# Side-chain swaps in a minibinder against an Actinomycetes carrier domain-containing protein

The binder covered a largely helical surface of its target, a carrier domain-containing protein from Actinomycetes. This surface ran from a cluster of serines along a helix bearing leucines and glutamates to an adjoining loop.

Target sequence, possibly one domain of the protein: MTAPEAQVDTELRPRVVEAMTEVIARLSERDGPVTEDMDMADELGLSSSLGLELLLEVEERLGVQIDVENMRTDELRTVGQLATFIASHCRPW

Starting minibinder, 91 residues: SSYKEDAIPLLKALIDLAKNGKDPVLKKEAQKGLDAIKEVLGLDPDASPDEVAAALPNFTRSQLRDAFRGVMDYLDSDPAAAGTKAWLAKQ

Computed backbone of the complex, before any changes:
Amino acid sequence: MTAPEAQVDTELRPRVVEAMTEVIARLSERDGPVTEDMDMADELGLSSSLGLELLLEVEERLGVQIDVENMRTDELRTVGQLATFIASHCRPW
Amino acid sequence: SSYKEDAIPLLKALIDLAKNGKDPVLKKEAQKGLDAIKEVLGLDPDASPDEVAAALPNFTRSQLRDAFRGVMDYLDSDPAAAGTKAWLAKQ
């Protein structure tokens, strides 16, 4: 049995994915679909600046504060990985 | 990398644009972004661009996130800042 981990809010996660998808579509200017398996830098072309802007936009749209102190960006490469982190590591603001 | 490691170079790029920018509109709007950084981080309003850039490593990840939000909130609020926002997005 694995040790207990931070709980993913299963009602929040779909809202995070939706917000991320909408913001990425606007910021990346690409026409294709955005899926959870896609690498944000390598497949979606998000620069460092656009990556930081994505986080701010998600926070604003969902009314949450993401726990950036515990974020390890090298472990959060895909849309789905970041969505799971956000859904388990944020608080109302 | 961490949010701090990603945010500091972007804030420094804005500060450099505020100090050394060649396009007067981009430079002026970057200077207003620099004012937002100073306000959010509680720095001296008269601090030079170099003093602000040198101070950034002393702040926490959350403080730097708040500074970046302050910059982006300003740039989003002013149509004249659209070019400066677009410039920053390329960094």

All structures were computed, and the changes in binding are predictions that were not checked by experiment. Each candidate was made from, and compared with, the best design up to that point, called the parent sequence. Every swap was in the binder.

(1) The first candidate carried p.Ser2Thr + p.Asp76Lys. Ser2, in the binder's opening loop, grazed target Met71 and Thr73, while Asp76 in helix 4 had no lasting partner. The candidate was expected to be a stronger binder and became the parent sequence. Thr2 also brushed target Arg72, Lys76 formed a salt bridge with target Glu57, and binder Leu10 lost contact with target Ser48. Reversing the charge beside an acidic helix plausibly helped, although neither swap was tried alone.

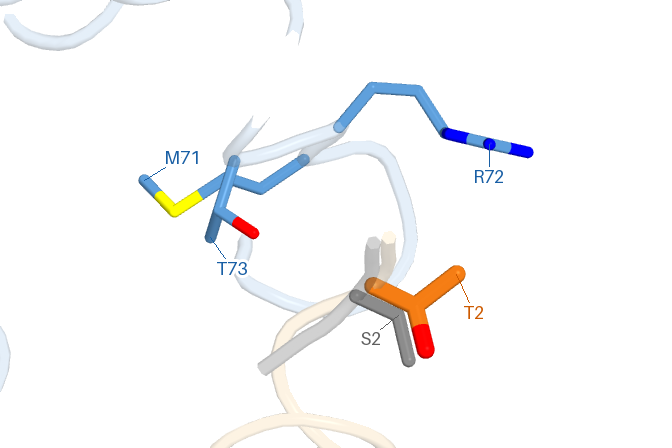
The p.Ser2Thr swap, with the old side chain in gray, the new one in orange, and target Met71, Arg72 and Thr73 in blue. Only one of the repeated predictions is pictured each time, with dashes for its possible hydrogen bonds; some don't hold up in repeat predictions, and the text doesn't count them.

(2) In helix 5, p.Lys90Arg replaced a lysine that only skimmed target Ser49. Predicted binding was about the same, and the parent sequence was retained. Arg90 made no persistent contact, suggesting that the choice of basic residue mattered little at this edge.

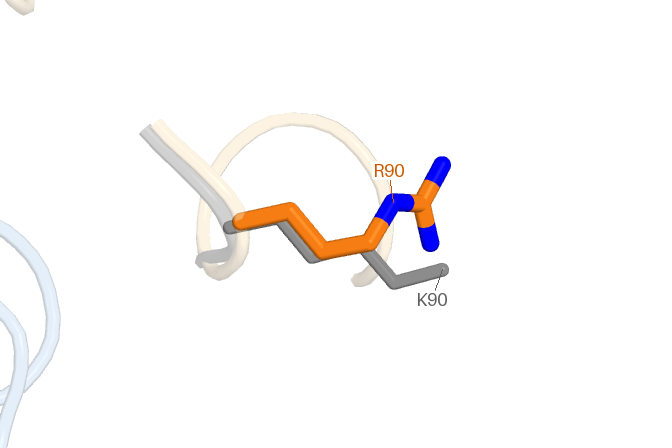
The p.Lys90Arg swap, with no target residue near enough to be drawn.

(3) The swap p.Arg69Ile altered a helix 4 residue that lay against target Leu56 and paired with Glu59. A far weaker binder was expected, and the swap was dropped. The candidate could not be placed reliably on the target. Isoleucine offers nonpolar surface but lacks arginine's reach and charge, which this site probably required.

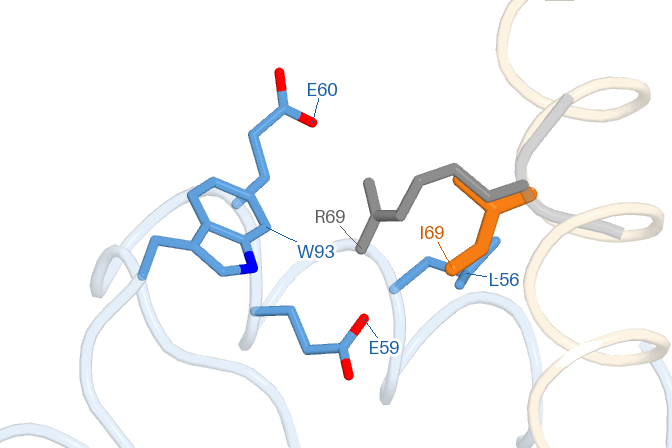
The p.Arg69Ile swap, overlaid on the parent pose beside target Leu56, Glu59, Glu60 and Trp93.

(4) With p.Leu10Val, a helix 1 side chain resting on target Ser49 was shortened. This candidate was expected to be a far stronger binder and took over as the parent sequence. Val10 nestled against target Ser48, Ser49 and Leu52, and binder Arg69 gained contact with target Trp93. The compact, branched side chain may have let the helix sit more snugly.

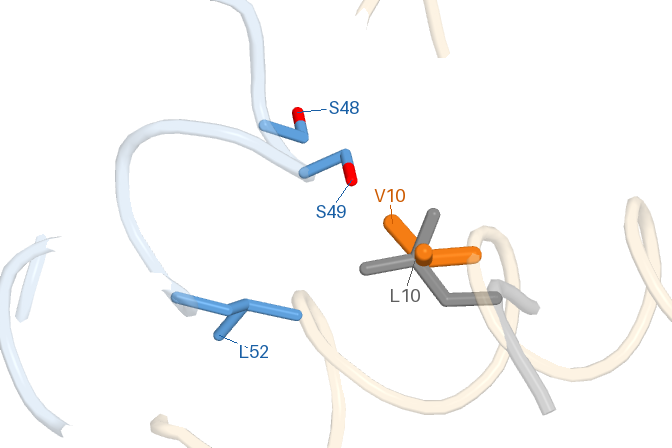
The p.Leu10Val swap beside target Ser48, Ser49 and Leu52.

(5) The pair p.Leu88Asp + p.Ala89Leu changed the end of helix 5. The backbones of Leu88 and Ala89 hydrogen-bonded to target Ser49 and Ser47, respectively, and Ala89 also touched target Leu50. The prediction was for a much weaker binder, so neither swap was kept. Both positions disengaged, binder Lys85 lost its salt bridge to target Glu53, and binder Arg69 left target Trp93. Added negative charge, added bulk or both could have unseated the helix end.

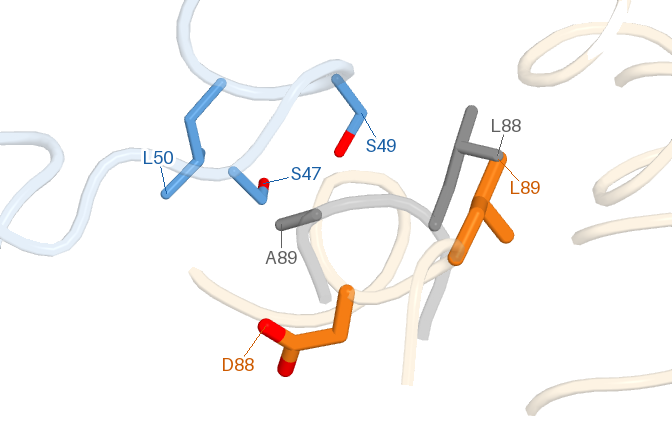
The p.Leu88Asp + p.Ala89Leu swaps near target Ser47, Ser49 and Leu50.

(6) Next came p.Thr2Val + p.Lys85Gly. Thr2 lightly touched target Met71 and Thr73, and Lys85 paired with target Glu53. Expected to be a far weaker binder, the candidate was set aside. Gly85 made no steady contact, although binder Lys76 picked up target Glu53. Val2 drifted toward target Ala41 and Leu46 to Ser48, and binder Ser1 lost its hydrogen bonds to target Thr73 and Asp74. The displaced terminus, the missing charge or glycine's tendency to loosen helices could each have contributed.

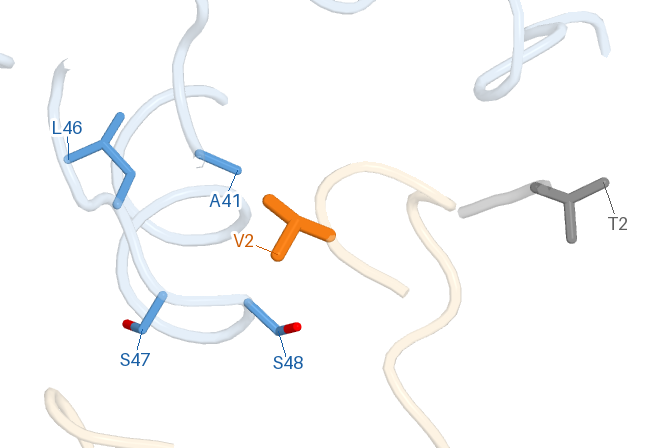
The p.Thr2Val swap near target Ala41, Leu46, Ser47 and Ser48, with the parent overlaid on the candidate's pose.

(7) In p.Val10Glu, an acid replaced the valine seated against target Ser48, Ser49 and Leu52. The candidate was expected to be a much weaker binder, and valine stayed. Glu10 touched the same residues, but binder Ser1 let go of target Thr73 and Asp74, while binder Tyr3 gained contact with target Met40 and Gly51. Holding a charge against a leucine was probably costly despite the preserved contacts.

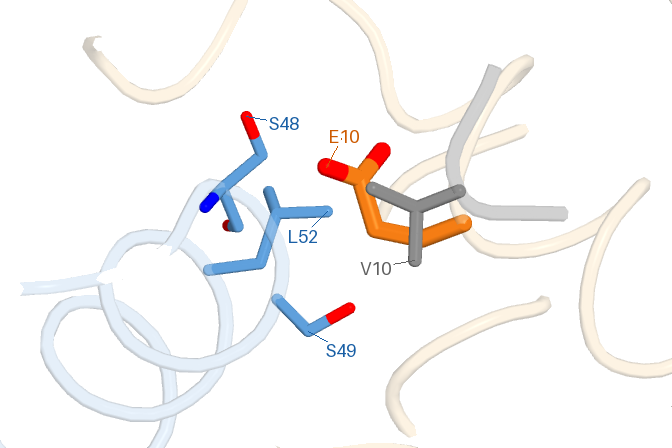
The p.Val10Glu swap with target Ser48, Ser49 and Leu52.

(8) This candidate combined p.Tyr3Leu + p.Met72Lys. Tyr3 in helix 1 covered target Leu52, Leu55 and Val68, and Met72 in helix 4 lay across target Glu53 and Leu56. A far weaker binder was predicted, leaving the parent sequence in place. The binder shifted on the target, Leu3 merely grazed target Thr73, and Lys72 formed a salt bridge with target Glu53 but left Leu56. Both swaps gave up nonpolar contact, a likely cause, though this candidate could not separate their effects.

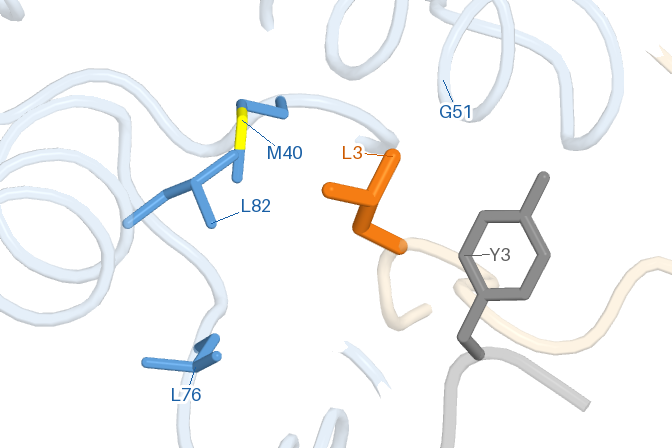
The p.Tyr3Leu swap near target Met40, Gly51, Leu76 and Leu82, with the parent overlaid on the candidate's pose.

(9) At the binder's C-terminus, p.Gln91Phe replaced a glutamine in glancing contact with target Ser47, Ser48 and Ser49. The candidate was expected to be a comparable binder and was not adopted. Phe91 made a backbone-to-backbone hydrogen bond with target Ser48, but its ring apparently found little to gain among the serines.

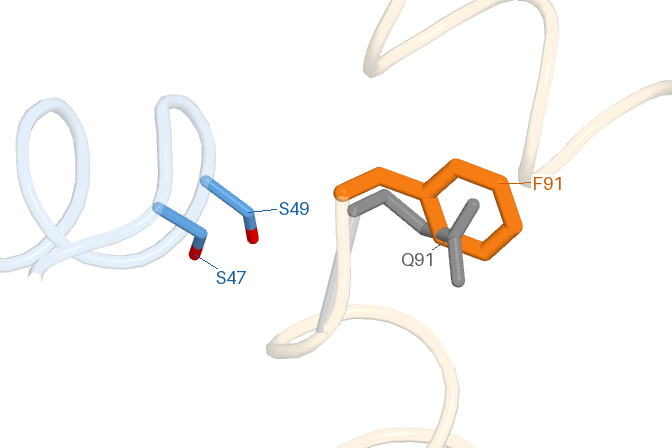
The p.Gln91Phe swap beside target Ser47 and Ser49.

(10) The swap p.Val10Gly removed the side chain that met target Ser48, Ser49 and Leu52. The expectation was a far weaker binder, and valine was again retained. Gly10 only brushed target Ser49, and binder Ser1 moved from target Thr73 and Asp74 to Asp42 and Arg77. Together with the leucine and glutamate results, this suggested a site suited to a modest nonpolar side chain.

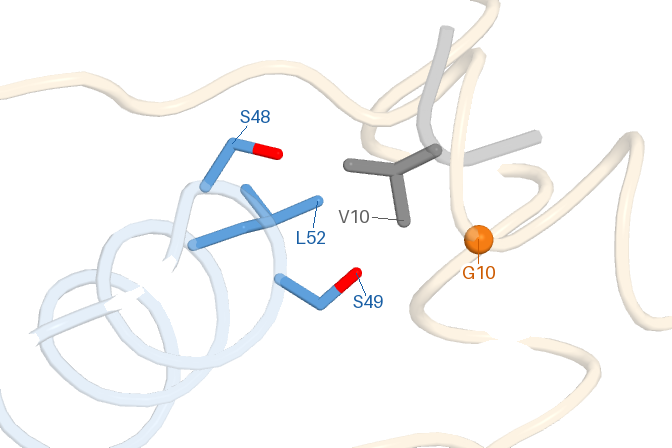
The p.Val10Gly swap facing target Ser48, Ser49 and Leu52.

(11) Here p.Met72Lys was made alone, at the methionine spanning target Glu53 and Leu56. It was expected to give a weaker binder and was not kept. Lys72 paired with target Glu53 but lost Leu56, and the salt bridges from binder Lys76 to target Glu57 and from binder Lys85 to target Glu53 disappeared. The new charge seemed to compete with existing ones while sacrificing nonpolar contact. The larger decline in candidate 8 implied that replacing Tyr3 had carried its own cost.

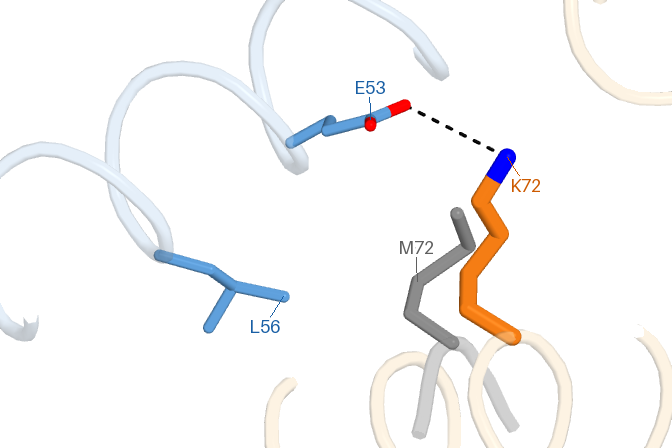
The p.Met72Lys swap beside target Glu53 and Leu56.

(12) In helix 4, p.Phe68Arg replaced a ring that rested on target Leu52, Glu53 and Leu56. This candidate, expected to be a much weaker binder, was discarded. No dependable arrangement of the complex emerged. The leucines probably needed a hydrophobic partner, even with acidic residues close by.

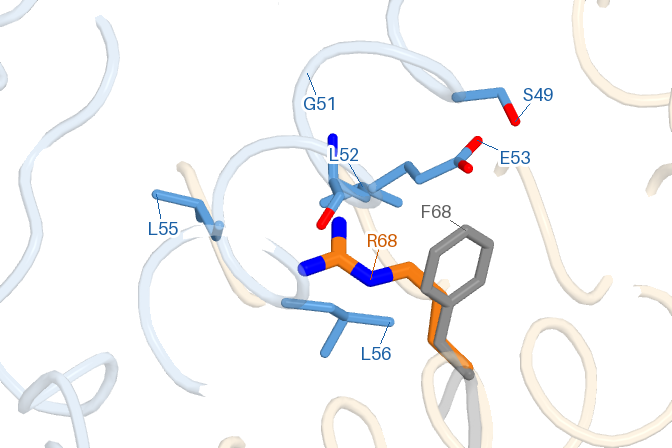
The p.Phe68Arg swap, overlaid on the parent pose near target residues including Leu52, Glu53, Leu55 and Leu56.

(13) Both ends of the binder changed in p.Ser1Met + p.Leu88Phe. Ser1 hydrogen-bonded to target Thr73 and Asp74 through its backbone and to Thr73 through its hydroxyl, while the Leu88 backbone bonded to target Ser49. A far weaker binder was expected, and the parent sequence stood. Met1 kept backbone bonds to both partners but lacked the hydroxyl, Phe88 kept the Ser49 bond, and binder Lys85 lost target Glu53. The lost polar contacts may have mattered, but the decline could not be assigned to either swap.

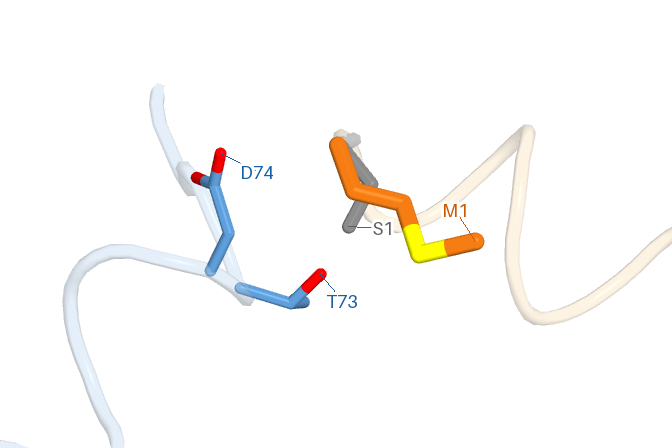
The p.Ser1Met swap with target Thr73 and Asp74.

(14) The single swap p.Ser1Gln lengthened the residue bonded to target Thr73 and Asp74. The result was expected to be a weaker binder, so serine remained. Gln1 relocated to target Ala41 and Asp42, binder Thr2 took over contact with Thr73 and Asp74, and binder Tyr3 came away from target Leu52 and Val68. Serine may therefore have held the terminus in a register that seated the tyrosine.

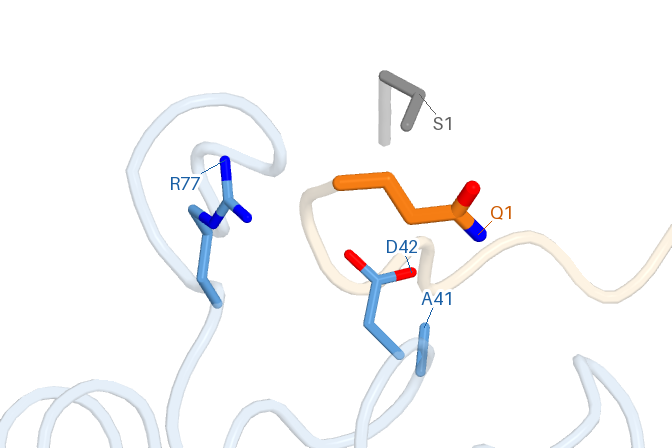
The p.Ser1Gln swap near target Ala41, Asp42 and Arg77, with the parent overlaid on the candidate's pose.

(15) With p.Gln91His, histidine replaced the terminal glutamine that skimmed target Ser47, Ser48 and Ser49. A weaker binder was predicted, and the swap was not carried forward. His91 made the same faint contacts, and the backbone of binder Ala89 gained a hydrogen bond to target Ser49. The contacts did not explain the result.

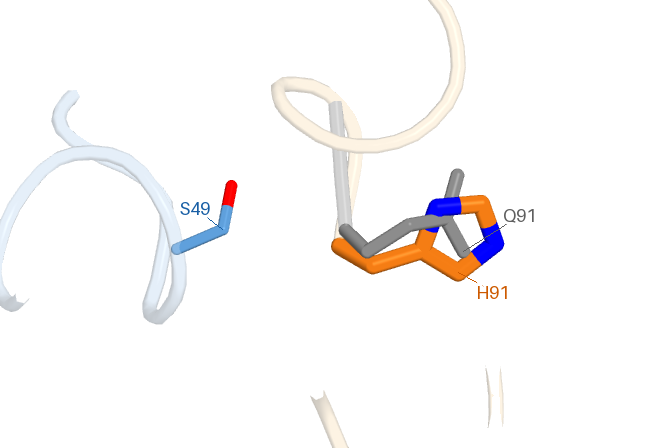
The p.Gln91His swap beside target Ser49.

(16) The combination p.Phe68Lys + p.Ala89Ile altered the ring lying on target Leu52, Glu53 and Leu56 and the alanine engaging target Ser47 and Leu50. It was expected to yield a far weaker binder and was dropped. Its position on the target was uncertain. As in candidate 12, a charge faced the leucines, and as in candidate 5, position 89 grew bulkier, so either swap might have been responsible.

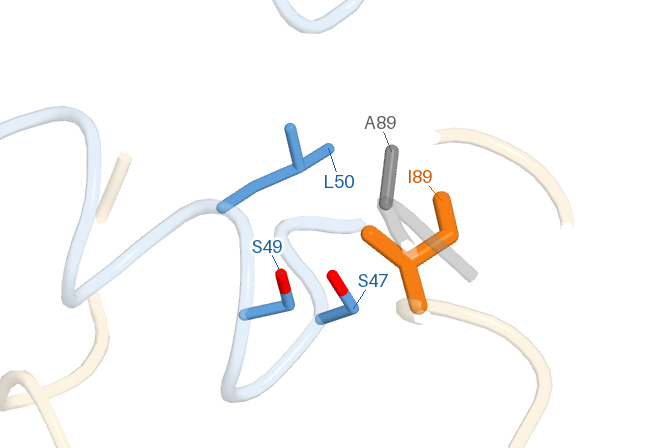
The p.Ala89Ile swap, overlaid on the parent pose near target Ser47, Ser49 and Leu50.

(17) Another pair was p.Ala7Met + p.Arg69Asp. Ala7 in helix 1 just reached target Leu52, while Arg69 contacted target Leu56 and Trp93 and paired with Glu59. The candidate was expected to be a much weaker binder, and neither swap was retained. Its bound position could not be predicted with confidence. Asp69 would probably repel target Glu59, consistent with the preference for arginine in candidate 3, but the effect of Met7 remained unknown.

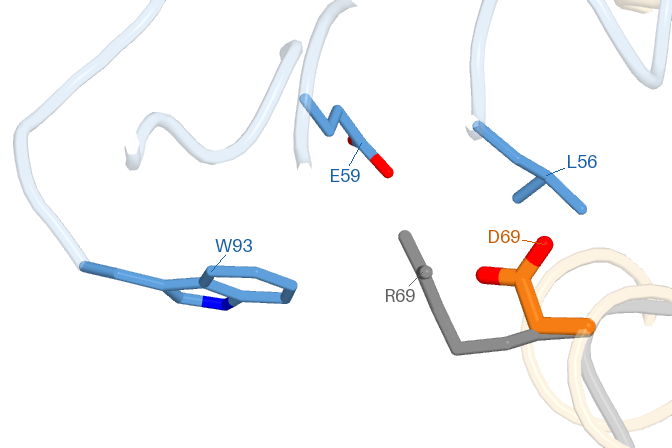
The p.Arg69Asp swap, overlaid on the parent pose beside target Leu56, Glu59 and Trp93.

(18) At the start of helix 4, p.Arg61Ala trimmed an arginine that leaned on target Val68 and Glu69 and hydrogen-bonded to the Glu69 backbone. The candidate was expected to be a stronger binder and became the parent sequence. Ala61 kept both neighbors and bonded to target Glu69 through its own backbone. Binder Thr2 settled against target Arg72, and binder Tyr3 gained packing and a backbone-to-backbone hydrogen bond with target Met71. Removing the long side chain may have let this target loop fit more closely against the binder.

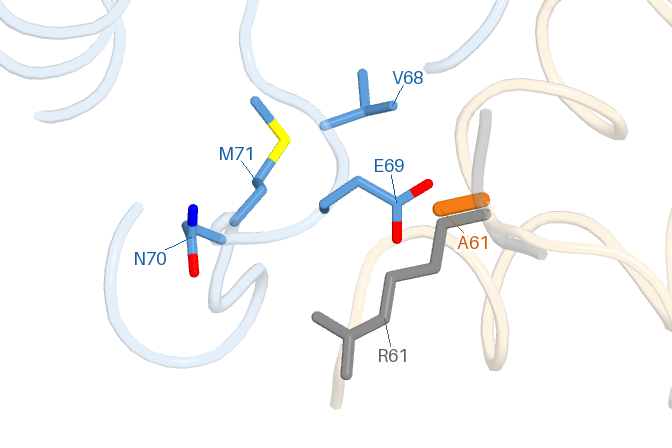
The p.Arg61Ala swap with target Val68, Glu69, Asn70 and Met71.

Candidate 18 was the best design overall. It carried p.Ser2Thr + p.Leu10Val + p.Arg61Ala + p.Asp76Lys and was expected to be a far stronger binder than the starting design.

Final sequence: STYKEDAIPVLKALIDLAKNGKDPVLKKEAQKGLDAIKEVLGLDPDASPDEVAAALPNFTASQLRDAFRGVMDYLKSDPAAAGTKAWLAKQ

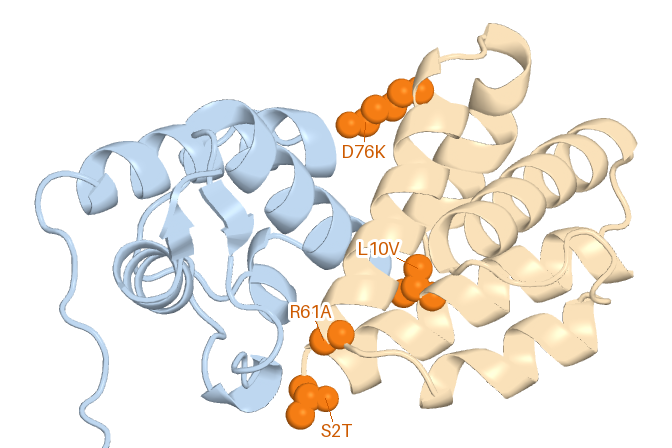
The whole final complex, with the target in pale blue, the binder in pale orange, and side chains that differ from the start as orange spheres.

For this target, the predictions favored hydrophobic cover for Leu52, Leu55, Leu56 and Val68, supplied by the binder's aromatic Tyr3 and Phe68, flexible Met72 and compact Val10. Around that patch they favored basic side chains, with binder Arg65 and Arg69 meeting target Glu59, Lys76 meeting target Glu57, and Lys85 meeting target Glu53. Of these four, only Arg69 was varied alone. Small binder residues suited the margins: Ser1 at target Thr73 and Asp74, Ala61 at target Val68 and Glu69, and, less certainly, Ala89, whose backbone joined that of Leu88 in engaging the target's serines. The predictions disfavored charge at binder positions 10, 68 and 72, glycine or leucine in place of Val10, and the replacements tried for Ser1 and Arg69. A ring at position 91 offered no predicted gain.